Mutational analysis of a minibinder against a bacterial cyclic nucleotide-binding domain-containing protein

The target is a cyclic nucleotide-binding domain-containing protein from bacteria.

Target sequence: MQNIEILREVELFRSLNNQELLKLSRICQKVAYKAEEVIFRTGEPGDALYVIGKGEVLVIKPGDKEGEPDEVMNELGVGEIFGEMALFENLPRSATIKSKTDCTLLRIPREYFERLLKEDKMLALKVYQAVNIVLCHRLRDTTERLAIANRIIRATSRGQR

Starting minibinder sequence: QELSSDEEEEEEKRFKKMAEKILEKMEFYEKIIQKLIRKLKKNHNNDDDDDIIEYLESLLKFLRFVMRRLKKFLKDN

A model of the two together, with the target as the first chain:
Amino acid sequence: MQNIEILREVELFRSLNNQELLKLSRICQKVAYKAEEVIFRTGEPGDALYVIGKGEVLVIKPGDKEGEPDEVMNELGVGEIFGEMALFENLPRSATIKSKTDCTLLRIPREYFERLLKEDKMLALKVYQAVNIVLCHRLRDTTERLAIANRIIRATSRGQR
Amino acid sequence: QELSSDEEEEEEKRFKKMAEKILEKMEFYEKIIQKLIRKLKKNHNNDDDDDIIEYLESLLKFLRFVMRRLKKFLKDN
Repeated sequence: MQNIEILREVELFRSLNNQELLKLSRICQKVAYKAEEVIFRTGEPGDALYVIGKGEVLVIKPGDKEGEPDEVMNELGVGEIFGEMALFENLPRSATIKSKTDCTLLRIPREYFERLLKEDKMLALKVYQAVNIVLCHRLRDTTERLAIANRIIRATSRGQR
Repeated sequence: QELSSDEEEEEEKRFKKMAEKILEKMEFYEKIIQKLIRKLKKNHNNDDDDDIIEYLESLLKFLRFVMRRLKKFLKDN
């Protein structure tokens, strides 16, 4: 039950019914991390996604240049996901993820997820449909940020002239 | 088997129609993302836009990969 409640909060899985969430929960692996532990590093093979059941994690971009420190790009909490690109493509990890607090995560291996999608085609279509919903939200957020940035630029230019 | 052949045909039609709509919407988003990238590259001012362009390019790459997977899924089913 707790796994299903966590999975229900994930945007990618929001349209799944209880039976579908139960199938998904059965392929989840519960994993625990103590605060300040690395979950995975940039460059490692992307073979699973993670859902946060308890705690918080940091998304870290490692420093590229001599003397450049690692940069915390984002902070994720309960019900949020990371590593989701692994569900659709076997790509190296693009960021380092480190626990901020003690964490309980649901790990979903890509191989098990792909098998589930082959076995339940209506579940698979719901997941593909949810990609569109996620894209809509991300594009809205991006265009709103662009509109706000343009307003600030115009206000600053107008004040100088 | 207890479902009539007419009911099975209707469910398959609904499945295919749903999948086609999902793909059409993905194609629509692909065009939007491409337009945004082109617009930002034309008006490129500094490194701030580079972060947004990089994000949109990764999003486009992700979307194209998902579209290929969905097309294969539909071909196989």

All structures described here, and every gain, loss or lack of effect, are computational estimates rather than measurements.

The first mutant, F65Y, ranks about level with the starting design, which remains the baseline. Phe65, in the binder's second helix, lies against target Glu89. Tyrosine keeps this contact and also reaches target Leu91, while binder Leu36 loses touch with target Thr143. The added hydroxyl appears to be accommodated beside this target loop without any net benefit.

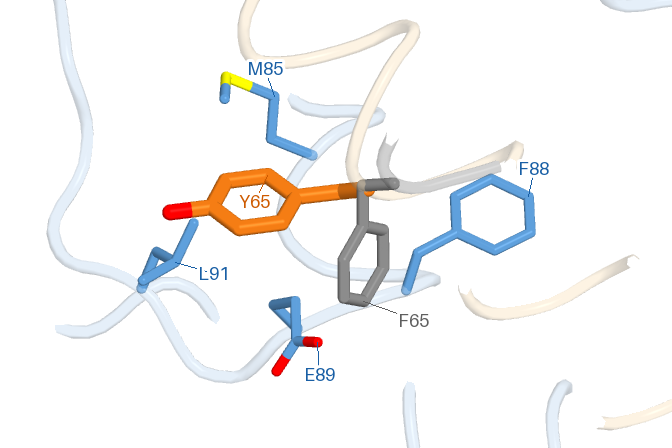
The F65Y site with target Met85, Phe88, Glu89 and Leu91, showing the old side chain in gray, the new one in orange and target residues in blue. Throughout, dashed lines are the polar contacts of just the one model drawn; the text follows the consensus of the predictions, so the two can differ.

M18R is predicted to improve binding and becomes the baseline. Met18, in the first helix, rests on target Met122 and Leu125. Arginine gives up Met122 but stays against Leu125 and forms a hydrogen bond to target Gln129. The site plausibly suits a side chain with a nonpolar stem and a polar tip, although a new salt bridge between binder Arg68 and target Glu89 may also contribute.

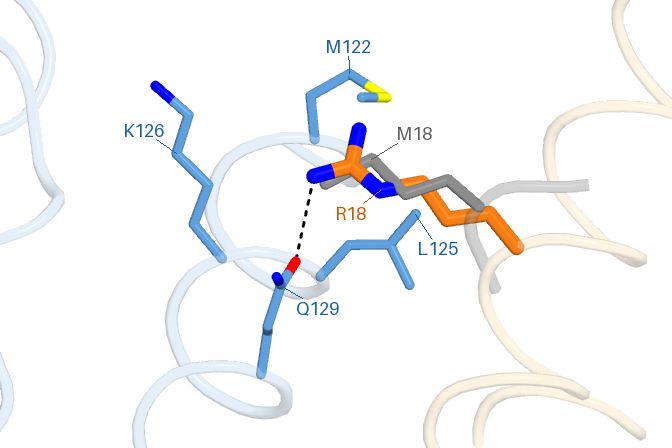
The M18R site with target Met122, Leu125, Lys126 and Gln129.

The double mutant M26F/V66S ranks far worse and is discarded. In the baseline, binder Met26 contacts target Tyr128, Val131 and Asn132, and binder Val66 meets Phe88, Tyr128 and Val131 from the other helix. The mutant yields no reliable model of the complex, so its contacts cannot be examined. Both mutations alter the cover over one largely hydrophobic patch, but this comparison cannot divide the loss between them.

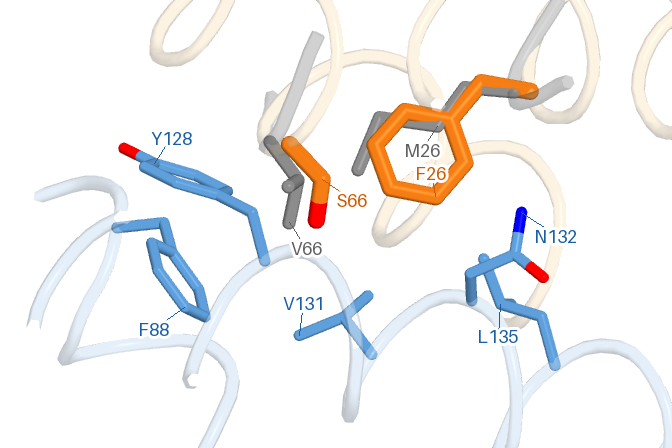
The M26F/V66S sites with target Phe88, Tyr128, Val131, Asn132 and Leu135.

I32G/R69K is strongly disfavored by the calculation. Binder Ile32 only grazes target Leu139, and glycine makes no consistent contact. Binder Arg69 lies against target Phe88 and Tyr128 and forms a salt bridge with Glu114, whereas lysine retains only Phe88 of these and pairs with Glu89. Either the shorter reach of lysine or the tendency of glycine to destabilize a helix could account for the decline.

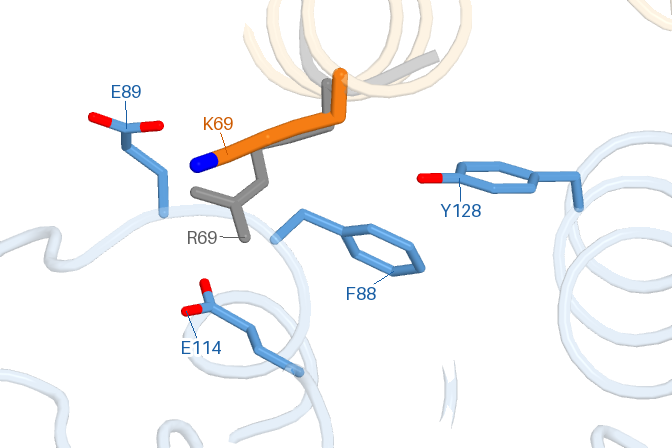
The R69K site with target Phe88, Glu89, Glu114 and Tyr128.

I32G/K61A also ranks far below the baseline. The original residues are marginal to the interface, with Ile32 brushing target Leu139 and Lys61 brushing target Leu91, yet the mutant cannot be placed on the target with confidence. Such light contacts do not explain so large a loss. I32G is shared with the preceding mutant, which casts suspicion on a glycine within the first helix at this point without isolating its effect.

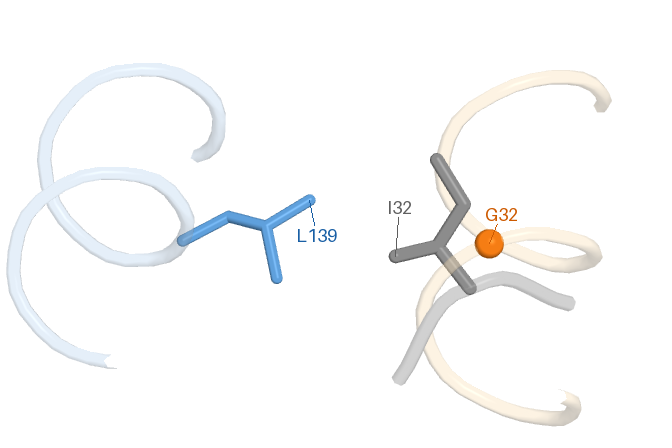
The I32G site with target Leu139.

On its own, V66S is predicted to impair binding and is not retained. Valine fits against target Phe88, Tyr128 and Val131, all of which the smaller, polar serine scarcely reaches. Binder Met26 and Phe73 also lose their respective contacts with target Asn132 and Tyr128, and gains elsewhere, such as binder Tyr55 against target Arg138, do not compensate. Poorer filling of the hydrophobic patch is the likely cause in this background, though the decline is smaller than for M26F/V66S.

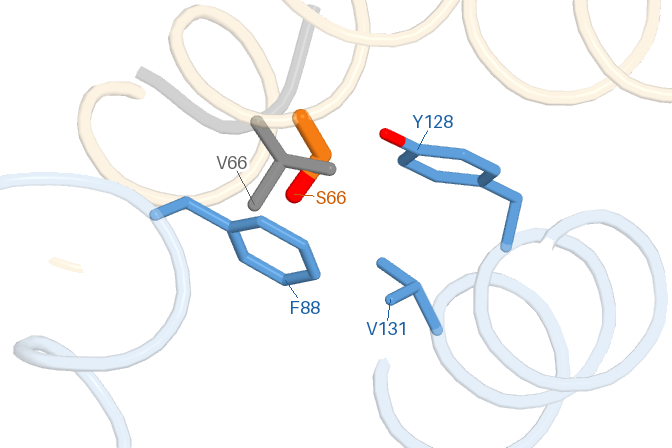
The V66S site with target Phe88, Tyr128 and Val131.

The calculation favors A19G/L70F, and both mutations join M18R in the baseline. Binder position 19 barely reaches target Leu125 as either alanine or glycine. At position 70 in the second helix, leucine contacts only target Tyr128, while phenylalanine spans Tyr128 and Leu125. Binder Met26 meanwhile loses target Val131 and Asn132. The broader aromatic surface is an attractive explanation for the gain, and glycine might make room for it, but neither mutation is tested alone.

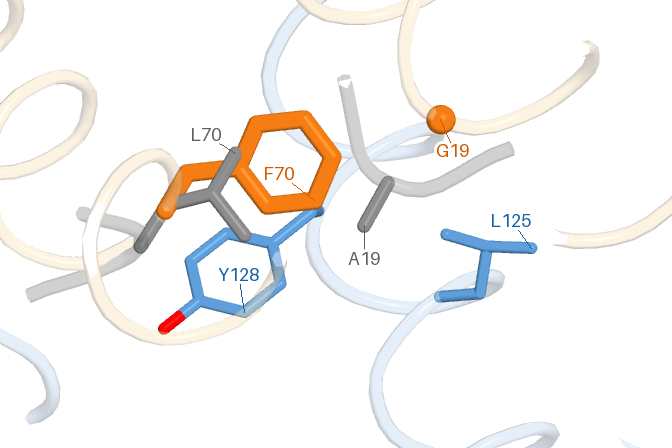
The A19G/L70F sites with target Leu125 and Tyr128.

M26F leaves the ranking essentially unchanged and is not carried forward. Met26 now touches only target Tyr128, and phenylalanine extends this to Val131, Asn132 and Leu135. The position evidently has room for a ring in this background, but wider contact does not in itself produce a better design.

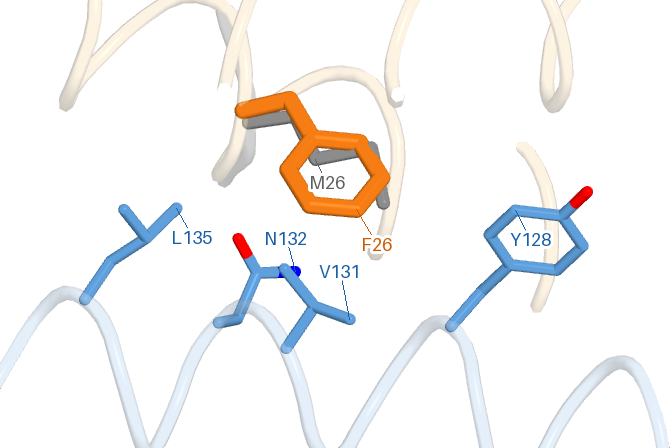
The M26F site with target Tyr128, Val131, Asn132 and Leu135.

R18F/F62I is predicted to impair binding severely. Phe18 lies against target Met122, Leu125 and Gln129 but cannot form the hydrogen bond that arginine makes to Gln129. In the second helix, Phe62 contacts target Met85 and Phe88, and isoleucine keeps only Met85. Binder Ile22 and Lys25 also lose their interactions with target Asn132. The loss of a polar anchor, of an aromatic pairing, or of both may underlie the result.

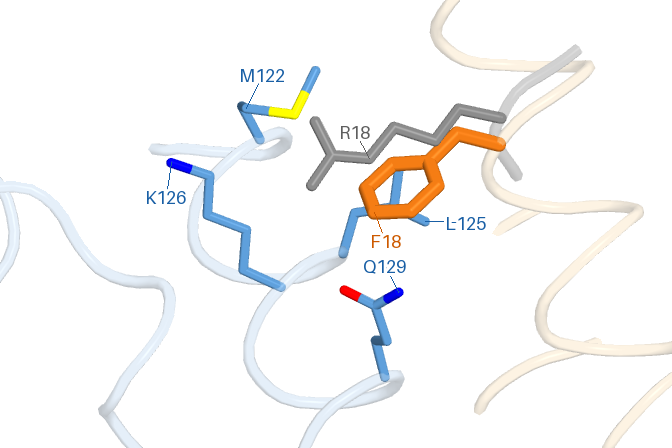
The R18F site with target Met122, Leu125, Lys126 and Gln129.

F15L/Y29A ranks much worse than the baseline. Both mutations shrink aromatic residues of the first helix. Leu15 keeps target Met122 and Leu125 but loses Lys121. Tyr29 covers target Asn132, Leu135, Cys136 and Leu139, whereas alanine only skims Asn132, and binder Ile22 and Lys25 again disengage from that asparagine. Neighboring binder residues pick up Asn132, Leu135 and Leu139, apparently without making up the deficit. The share due to each mutation is unknown.

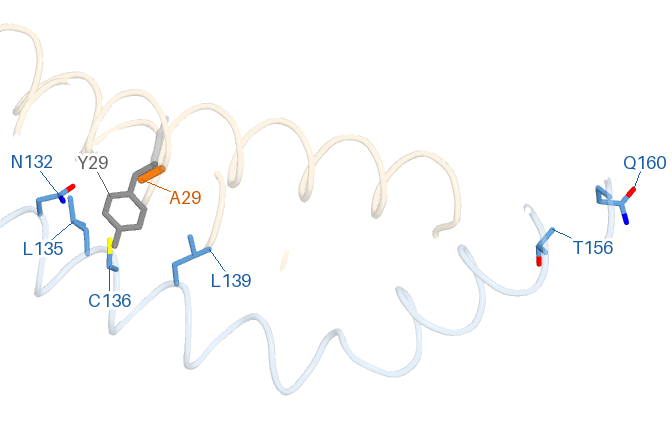
The Y29A site with target Asn132, Leu135, Cys136, Leu139, Thr156 and Gln160.

K61A alone has no appreciable effect on predicted binding, and the baseline stands. Neither lysine nor alanine holds a persistent contact with the target. This points further toward I32G as the source of the loss in I32G/K61A, with the caveat that the baseline has since changed.

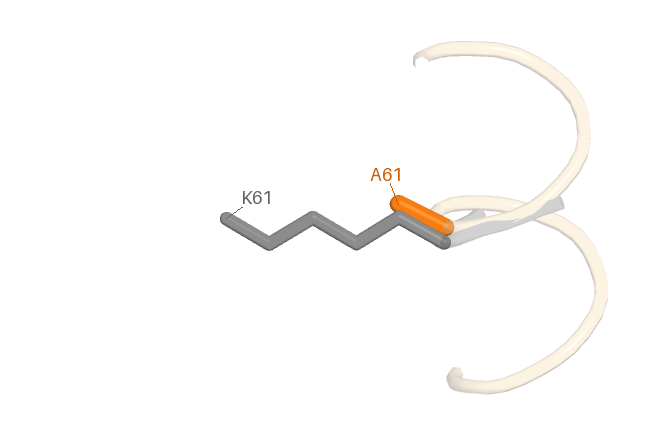
The K61A site, with no target residue near enough to be drawn.

F70I is heavily disfavored by the calculation. Binder Phe70 spans target Leu125 and Tyr128, and with isoleucine no dependable binding mode emerges. Leucine supports a complex in the earlier designs that carry Ala19, so a ring is not an absolute requirement. The branching of isoleucine close to the backbone may fit poorly here, or the larger ring may matter more once position 19 is glycine.

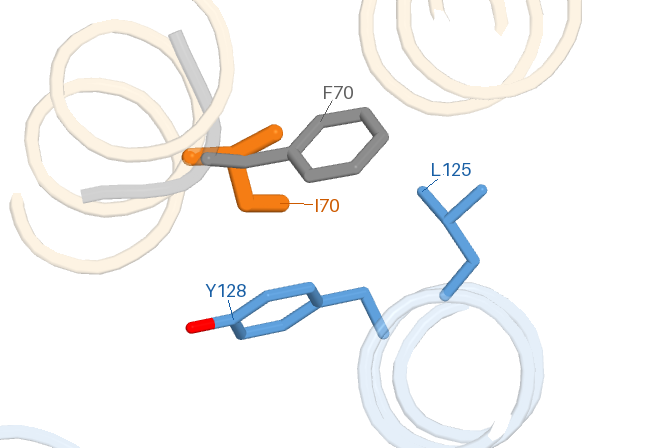
The F70I site with target Leu125 and Tyr128.

L59E ranks on a par with the baseline and is set aside. Leu59, in the second helix, contacts target Leu135, while glutamate lies against target Arg138 and forms a salt bridge with it. A hydrophobic contact seems to be exchanged for an electrostatic one of similar value, as might be expected where a nonpolar surface borders a charged residue.

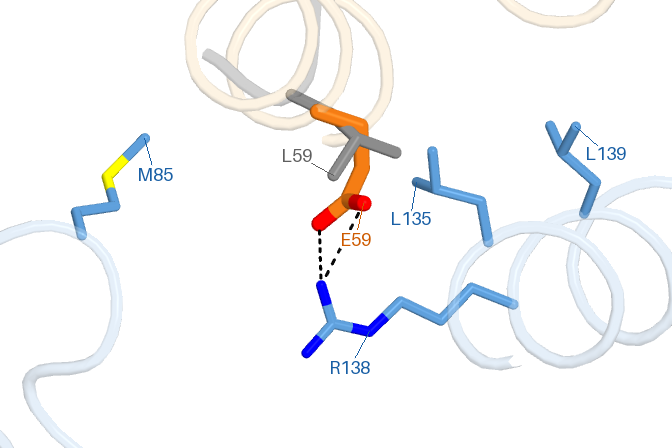
The L59E site with target Met85, Leu135, Arg138 and Leu139.

Introduced into the present baseline, F65Y is again neutral in the calculation and is not adopted. Phenylalanine and tyrosine now both contact target Glu89 and Leu91. The shared ring appears to do the work, with the hydroxyl adding no evident interaction.

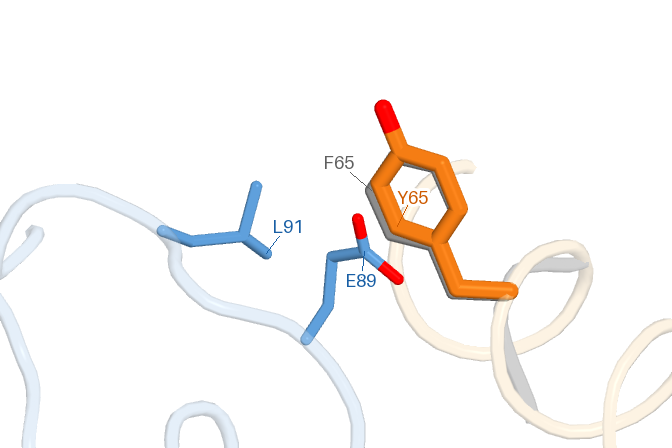
The F65Y site with target Glu89 and Leu91.

Y29T/F65Y is predicted to improve binding, and the pair enters the baseline. Tyr65 keeps the same contacts with target Glu89 and Leu91, and since F65Y alone is neutral in this background, the gain probably comes from Y29T or its combination with Tyr65. Threonine gives up target Leu135 and Leu139, retains Cys136 and forms a hydrogen bond to Asn132. Binder Met26 regains Asn132 and Phe62 gains target Val131 and Leu135, while binder Ile22 and Lys25 release Asn132 and Leu59 releases Leu135. Bulk at position 29 thus seems dispensable when a smaller residue supplies a hydrogen bond, which the alanine in F15L/Y29A cannot do through its side chain.

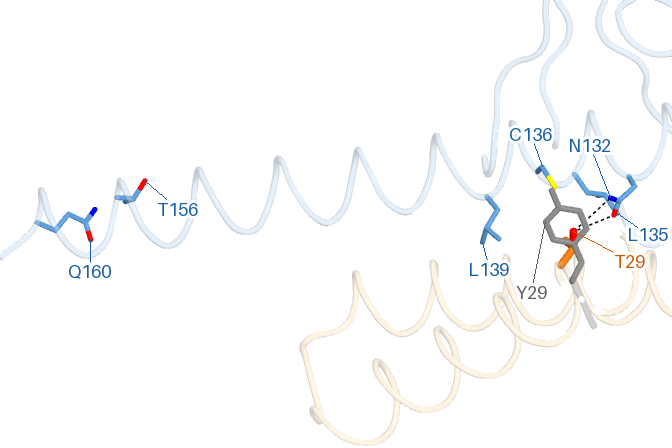
The Y29T site with target Asn132, Leu135, Cys136, Leu139, Thr156 and Gln160.

M26F/V66S now ranks about the same as the baseline and is not kept. Phe26 adds target Val131 to the Tyr128 and Asn132 contacts of methionine, while Ser66 keeps target Phe88 but loses Tyr128 and Val131. Binder Leu59 also returns to target Leu135. The ring may cover some of the surface that serine vacates, although this does not explain why the same pair fares so badly earlier. The intervening mutations presumably make the interface more tolerant.

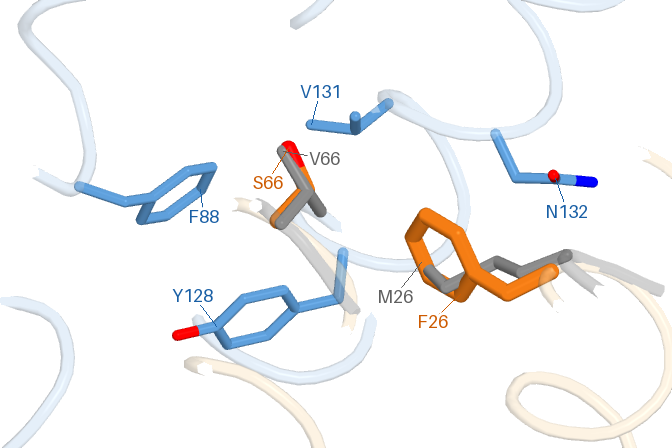
The M26F/V66S sites with target Phe88, Tyr128, Val131 and Asn132.

D6E/R38S is neither favored nor disfavored by the calculation, so the baseline is unchanged. Both positions lie in the first helix, and neither engages the target steadily before or after mutation. Lengthening one charged side chain and removing another appears to matter little away from the interface.

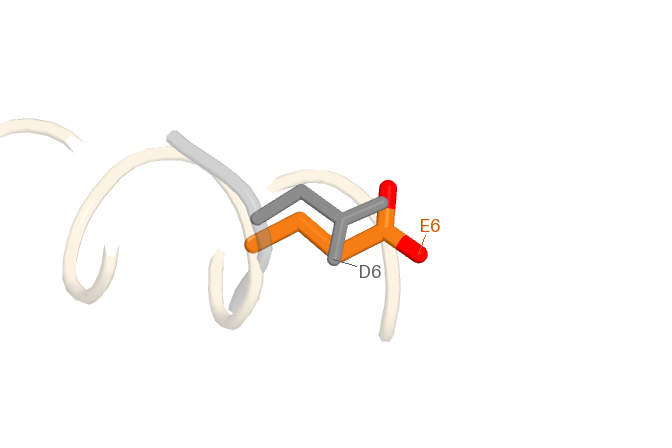
The D6E site, with no target residue near enough to be drawn.

The best design overall therefore carries M18R/A19G/Y29T/F65Y/L70F. It ranks far better than the starting design, and its interface is modelled with confidence.

Final sequence: QELSSDEEEEEEKRFKKRGEKILEKMEFTEKIIQKLIRKLKKNHNNDDDDDIIEYLESLLKFLRYVMRRFKKFLKDN

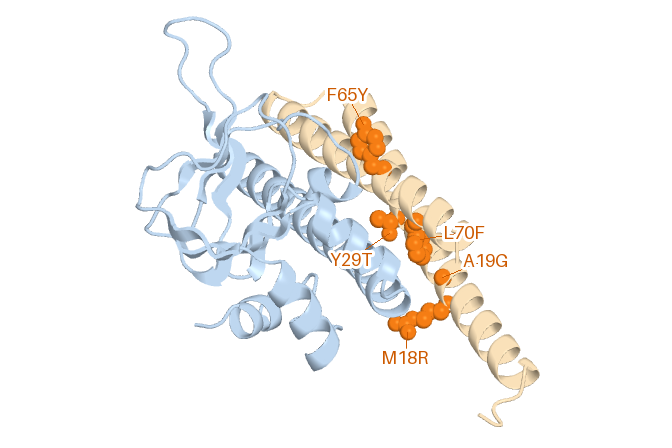
The final complex, with the target in pale blue, the binder in pale orange and the side chains that differ from the start as orange spheres.

Taken together, the predictions favor a binder that lays two helices over the largely hydrophobic surface formed by target Met85, Phe88, Leu125, Tyr128, Val131 and Leu135. The best design uses phenylalanine at binder positions 15, 62, 70 and 73, valine at 66, and aliphatic side chains at 22 and 63, while Ile32, Ile33, Leu36, Leu40 and Ile52 extend the cover to target Leu139, Thr143 and Leu146. Polar groups are favored where they find a partner, as binder Arg18 does with target Gln129, Thr29 with Asn132, and Arg69 with the backbone of Phe88. There is latitude for methionine or phenylalanine at binder position 26, leucine or glutamate at 59, and either tested aromatic at 65, and the substitutions at 6, 38 and 61 make little difference.

The predictions argue most directly against isoleucine at binder position 70, and against serine at 66, which is tolerated only alongside Phe26 in the later background. Glycine at 32, lysine at 69, phenylalanine at 18, isoleucine at 62, leucine at 15 and alanine at 29 also warrant caution, though each is seen only in a disfavored double mutant. Because the same mutations can rank very differently as their surroundings change, these preferences are best applied to the interface as a whole.